Student: The target is a DUF4259 domain-containing protein, with this sequence: MATSFQTRSRVMPLHQSPQARPTTVPAVFRAAARIIAANGLWQGDYVPDPFDREMCIPHALRPMSIVAALKCAVSGDPHTWSMLADEAIGVLALRLNDGPEYGDIDSLEEHVDAWGDAEGRTTESAVAVLEAAADANEVAS

The starting binder is this nanobody: QLQLVESGGGLVQAGGSMRLSCAASRNIDDYSGGWHRQAPGKQRELVAKIVDDHTGYADSVKGRFTISRDNTKNTVYLQMNSLKVEDTAVYYCAALDLDTYDLYWGQGTQVTVSS

Tutor: All structures and outcomes here are computed rather than measured, so real binding may differ.

Student: In the first step, does binding go down when binder Tyr101 changes to Phe?

Tutor: Yes, predicted binding goes down. In CDR3, Tyr101 rests against target Arg21, Ile35 and Ala73, whereas the Phe variant cannot be placed reliably. Only a hydroxyl is removed, so it seems to matter in this setting. The starting design remains our baseline, meaning the best so far.

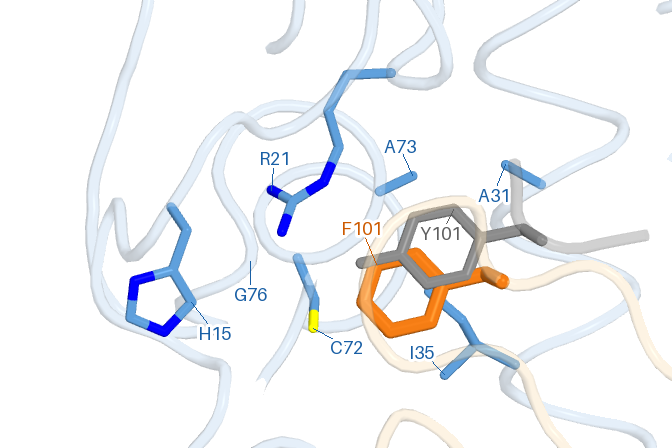
Binder Tyr101 to Phe, with the old side chain gray, the new one orange, and target residues including Arg21, Ile35 and Ala73 blue. Only one of the repeated predictions is pictured each time, with dashes for its possible hydrogen bonds; the text counts only contacts that most of the models share.

Student: Explain briefly how Lys49 to Phe with Leu98 to Glu changes binding.

Tutor: The pair erodes predicted binding and is dropped. Binder Lys49, in CDR2, hydrogen-bonds to target Asn39 and touches Ile57 and Leu61, while binder Leu98, in CDR3, also meets Leu61. The variant's position is uncertain. Losing the hydrogen bond or putting charge beside a hydrophobic residue could each be responsible.

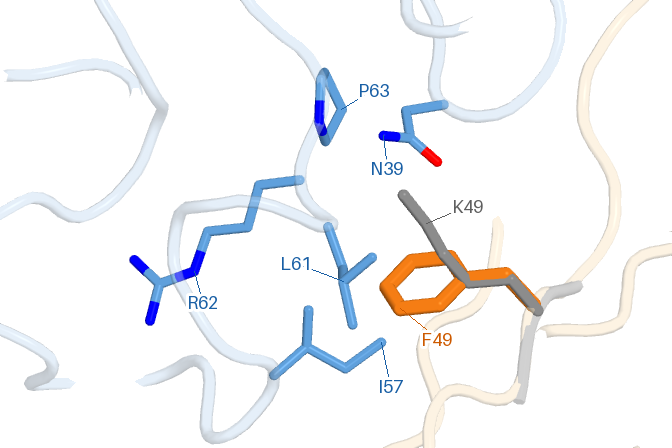
Lys49 to Phe, overlaid on the earlier pose, near target Asn39, Ile57 and Leu61.

Student: Does the Thr100 to Asn variant bind more tightly than the baseline?

Tutor: Yes, it is predicted to bind more tightly, and it becomes the baseline. Thr in this CDR3 position only grazes target Ala20, while Asn settles against it. Its amide extends farther from the backbone, which may help it reach that target loop.

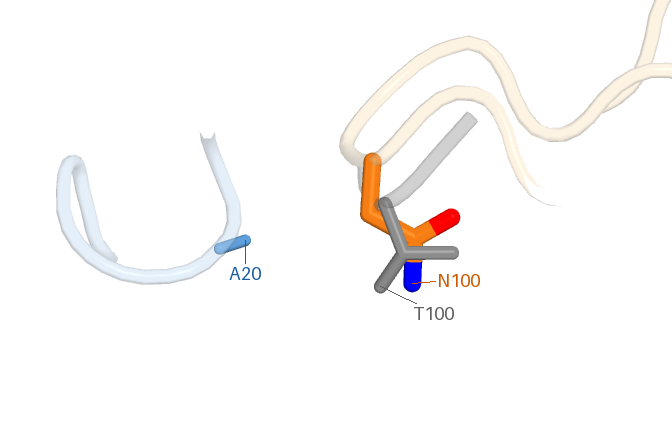
Thr100 to Asn beside target Ala20.

Student: Can I order Asp102 to Lys without worrying about losing binding?

Tutor: No, binding is expected to drop sharply, so Asp stays. This CDR3 residue forms a salt bridge with Arg34 on a target helix. With Lys, no dependable complex emerges, probably because a positive charge now faces another positive charge.

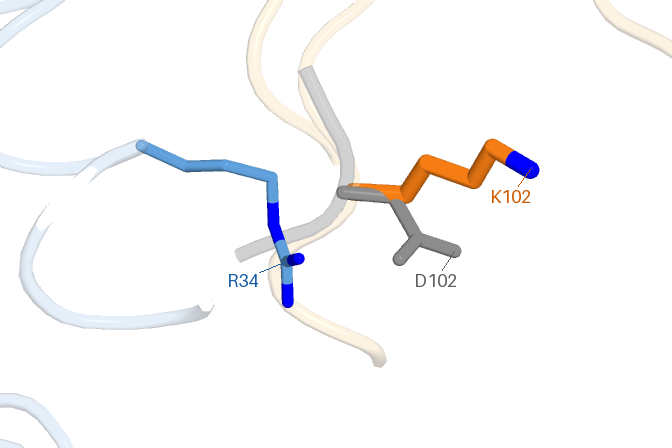
Asp102 to Lys, overlaid on the earlier pose, beside target Arg34.

Student: After Val51 to Pro and Leu103 to Lys, does binding go down?

Tutor: Yes, predicted binding falls a long way, and neither is kept. Val51 in CDR2 lies against target Ile57 and Leu61, and Leu103 in CDR3 covers target Arg34, Ala37 and Ala38. The variant finds no clear seat. Proline may distort the backbone and Lys may repel Arg34, but this step cannot separate their effects.

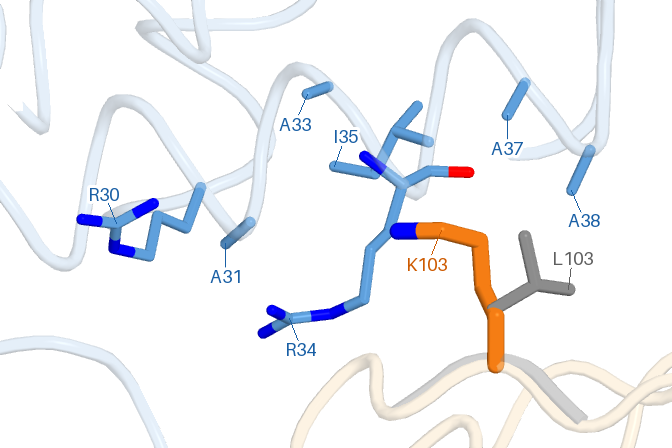
Leu103 to Lys, overlaid on the earlier pose, near target Arg34, Ala37 and Ala38.

Student: What does Asp99 to Glu do?

Tutor: It leaves predicted binding about as is, so the baseline stands. Asp99 in CDR3 has a backbone hydrogen bond to target Arg21, which Glu merely brushes. Binder Asn100 gains contact with target Gln19, but binder Arg44 loses its backbone hydrogen bond to target Glu124, and binder Val51 leaves target Ile57. These shifts may roughly cancel.

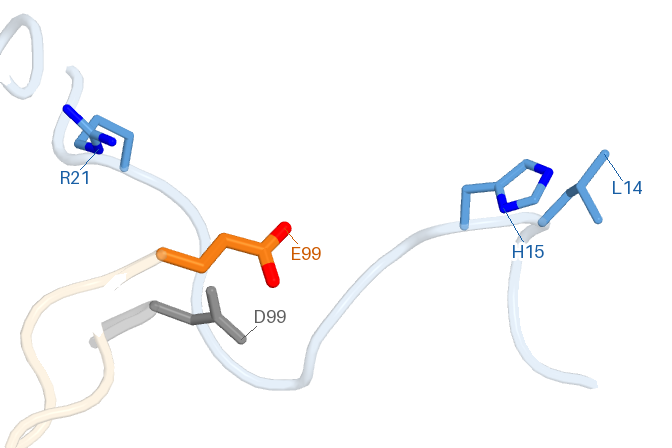
Asp99 to Glu with target Leu14, His15 and Arg21.

Student: Does Leu103 to Asp give tighter binding than the baseline?

Tutor: No, modelled binding is far weaker, and Leu stays. It lines the target helix at Arg34, Ala37 and Ala38, while the Asp variant has no trustworthy placement. Even a charge opposite to that of Arg34 is no substitute, suggesting that this spot needs hydrophobic coverage.

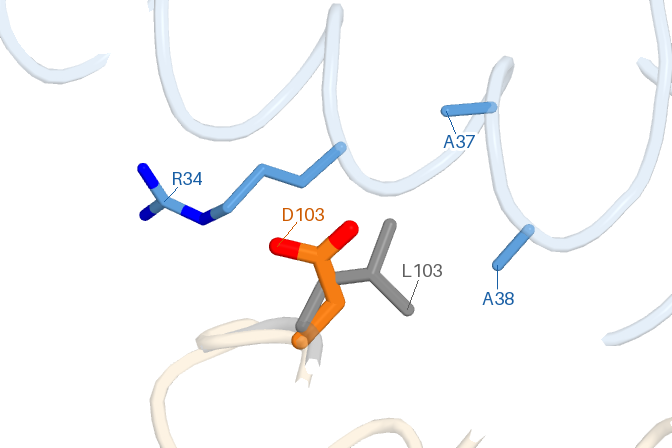
Leu103 to Asp, overlaid on the earlier pose, near target Arg34, Ala37 and Ala38.

Student: Could I order Asp99 to Tyr without sacrificing binding?

Tutor: Yes, binding is expected to improve, and Tyr joins the baseline. The backbone hydrogen bond to target Arg21 gives way to packing against target His15, and binder Asn100 loses contact with target Ala20. A broad, uncharged side chain may suit this loop well enough to outweigh those losses.

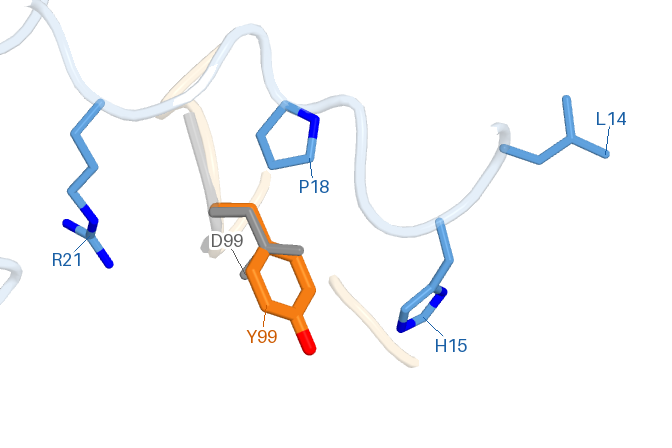
Asp99 to Tyr with target His15, Pro18 and Arg21.

Student: Does binding fall after Asp30 to Ile and Thr55 to Tyr?

Tutor: Yes, it falls steeply in the prediction, and both are discarded. Asp30 in CDR1 contacts target His15, while Thr55 in CDR2 skims target Cys56 and Ile57. How the variant would sit is unclear, and these modest contacts do not explain so large a loss.

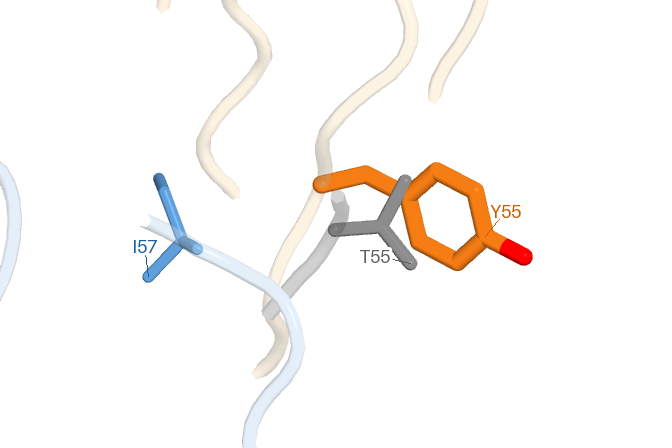
Thr55 to Tyr beside target Ile57.

Student: How does Gly56 to Asp together with Tyr101 to Phe change binding?

Tutor: It boosts predicted binding, and both carry forward. In CDR2, Gly56 grazes target Ile57, and Asp lightly touches Met55 too. Binder Phe101 loses Tyr's hydrogen bond to target Arg21 but keeps the backbone hydrogen bond to Arg34 and the packing against Ile35, Cys72 and Ala73, adding Gly76. Phe alone scores less well in the starting design, so Asp56 or the changed neighbours at binder positions 99 and 100 may make the difference.

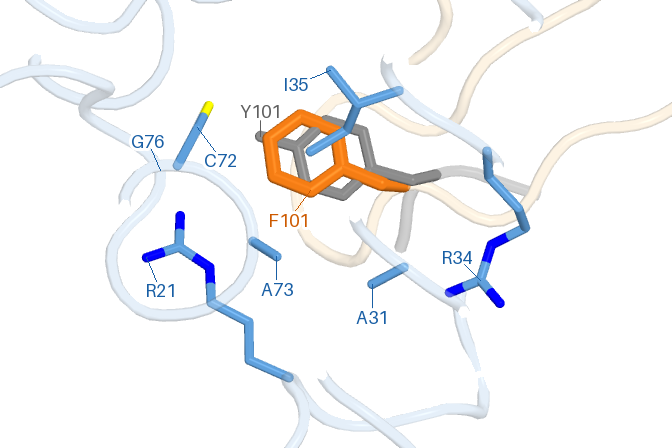
Tyr101 to Phe among target Arg34, Ile35, Cys72, Ala73 and Gly76.

Student: With Asp29 to Gly and Leu96 to Phe, does the binder hold more tightly?

Tutor: No, predicted binding is much weaker, so the baseline stands. Asp29 in CDR1 makes a salt bridge with target Arg10, and Leu96 in CDR3 sits against target Ala38. The variant lacks a convincing fit. Gly removes the charge and Phe may crowd the helix, so either could contribute.

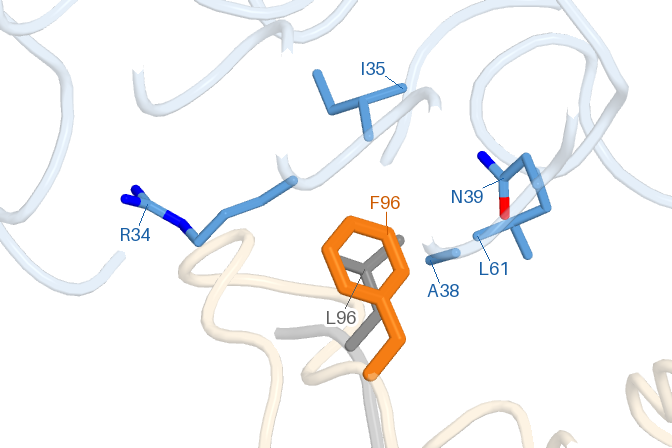
Leu96 to Phe near target Ile35, Ala38 and Asn39.

Student: Is Leu98 to Ser safe to order if I want to preserve binding?

Tutor: No, binding is expected to drop, and Ser is not kept. It still contacts target Leu61, but the binder shifts. Its Ser32 and His36 lose target Leu61 and Ala38 respectively, and its Gln43 loses a hydrogen bond to target Thr122. New contacts with target Glu124, Asn39 and Ile57 apparently do not compensate. A larger hydrophobic side chain may steady the arrangement.

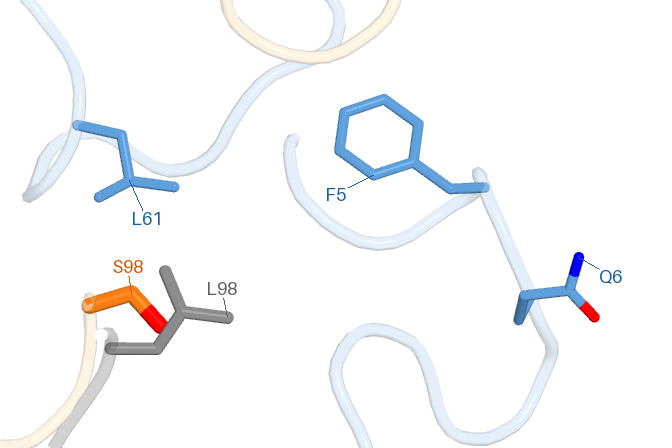
Leu98 to Ser with target Phe5, Gln6 and Leu61.

Student: After His54 to Leu and Leu98 to Ile, does binding go down?

Tutor: No, predicted binding goes up instead, and both enter the baseline. His54 in CDR2 touches target Cys56 and Ile57, while Leu retains only Cys56. Binder Ile98 preserves the hydrophobic contact with target Leu61. The contacts do not explain the gain, and neither mutation can take the credit alone.

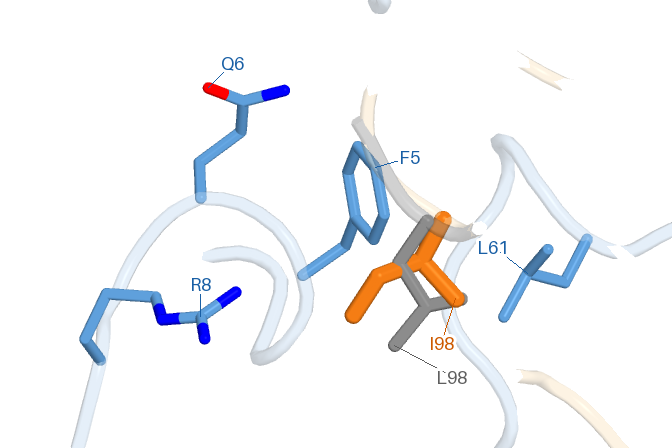
Leu98 to Ile with target Phe5, Arg8 and Leu61.

Student: Briefly, what does Tyr99 to Ile do to binding?

Tutor: It leaves modelled binding essentially unchanged, so Tyr stays. In this baseline Tyr leans on target Met12, whereas Ile meets target His15 and makes a backbone hydrogen bond to Arg21. An aromatic ring therefore seems optional here.

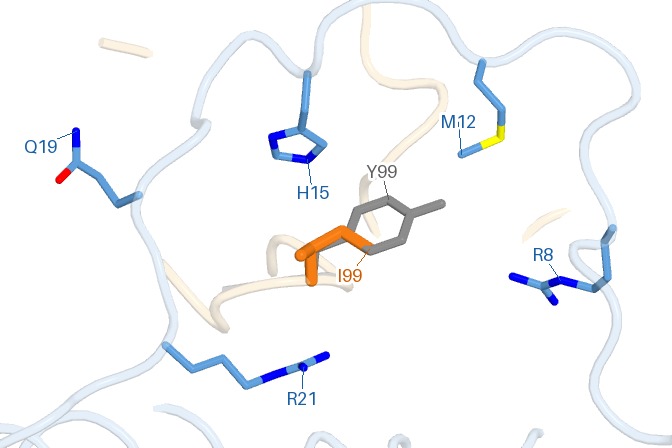
Tyr99 to Ile with target Met12, His15 and Arg21.

Student: Does combining Asp56 to Ile with Leu96 to Lys tighten binding?

Tutor: No, computed binding is far weaker, and neither is adopted. Binder Asp56 now rests against target Ile57, and binder Leu96 against target Ala38, but the variant cannot be positioned with confidence. Burying a charge beside alanine could be costly, though losing Asp may matter too.

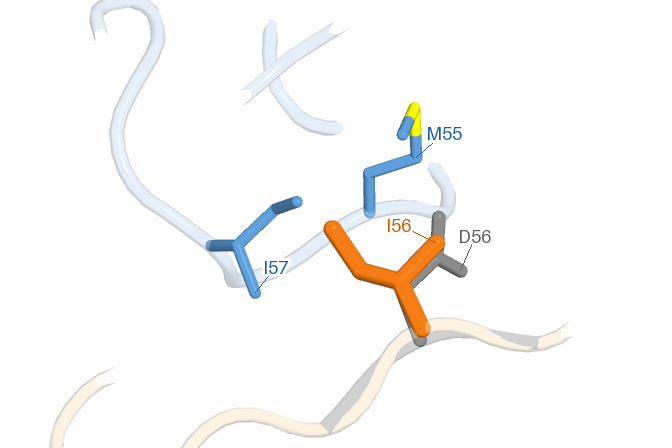
Asp56 to Ile, overlaid on the earlier pose, near target Met55 and Ile57.

Student: Can I order Leu96 to Gly with Phe101 to Arg and expect binding to hold?

Tutor: No, predicted binding drops heavily, and the baseline is retained. Binder Leu96 covers target Ala38, and binder Phe101 nestles among target Ile35, Cys72, Ala73 and Gly76. No reliable arrangement appears for the variant. Gly removes a packing side chain and Arg brings charge to a largely nonpolar patch, so both are plausible causes.

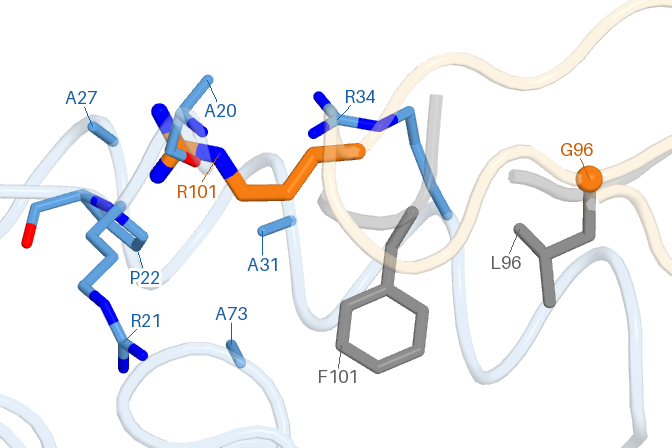
Phe101 to Arg and Leu96 to Gly, overlaid on the earlier pose, with target Arg21, Arg34 and Ala73.

Student: Which design is best overall?

Tutor: The one combining His54 to Leu, Gly56 to Asp, Leu98 to Ile, Asp99 to Tyr, Thr100 to Asn and Tyr101 to Phe. It is predicted to bind far better than the start, with a confidently modelled interface.

Its sequence is: QLQLVESGGGLVQAGGSMRLSCAASRNIDDYSGGWHRQAPGKQRELVAKIVDDLTDYADSVKGRFTISRDNTKNTVYLQMNSLKVEDTAVYYCAALDIYNFDLYWGQGTQVTVSS

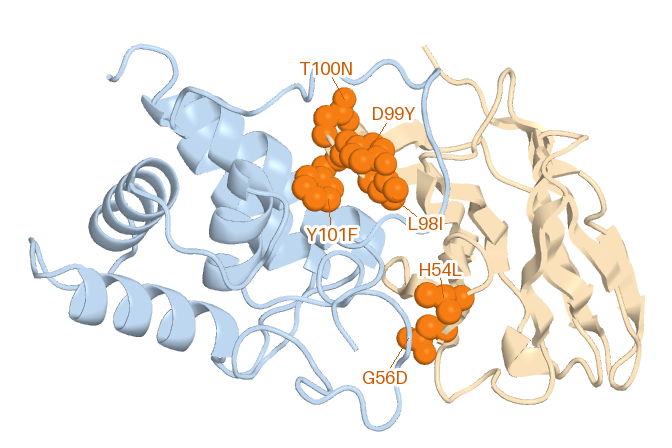
The final complex, with the target pale blue, the binder pale orange and side chains that differ from the start as orange spheres.

Student: What does this target want from a binder?

Tutor: The predictions favor a CDR3 that covers the target's helices with hydrophobic side chains and pairs an acid with Arg34. On the binder, that means an aromatic ring at 101, Asp at 102, and Leu at 103 and probably 96, although 96 only changes alongside other mutations. Toward the target's loops, they favor Leu or Ile at 98 and a bulky, uncharged residue such as Tyr or Ile at 99. Asn is preferred to Thr at 100, and ends up with a backbone hydrogen bond to target Arg34.

Around that core, the final model has binder Lys49 hydrogen-bonding to target Asn39, binder Asp52 pairing with target Arg10, and framework Gln43 hydrogen-bonding to target Thr122 and Glu124. Binder Leu54 and Asp56 lie along the target loop at Cys56 and Ile57, each supported only as part of a pair of mutations.

The clearest things to avoid are a positive charge at binder position 102, an acid at 103 and a small polar residue at 98. The paired mutations also suggest caution with positive charge at 96, 101 and 103.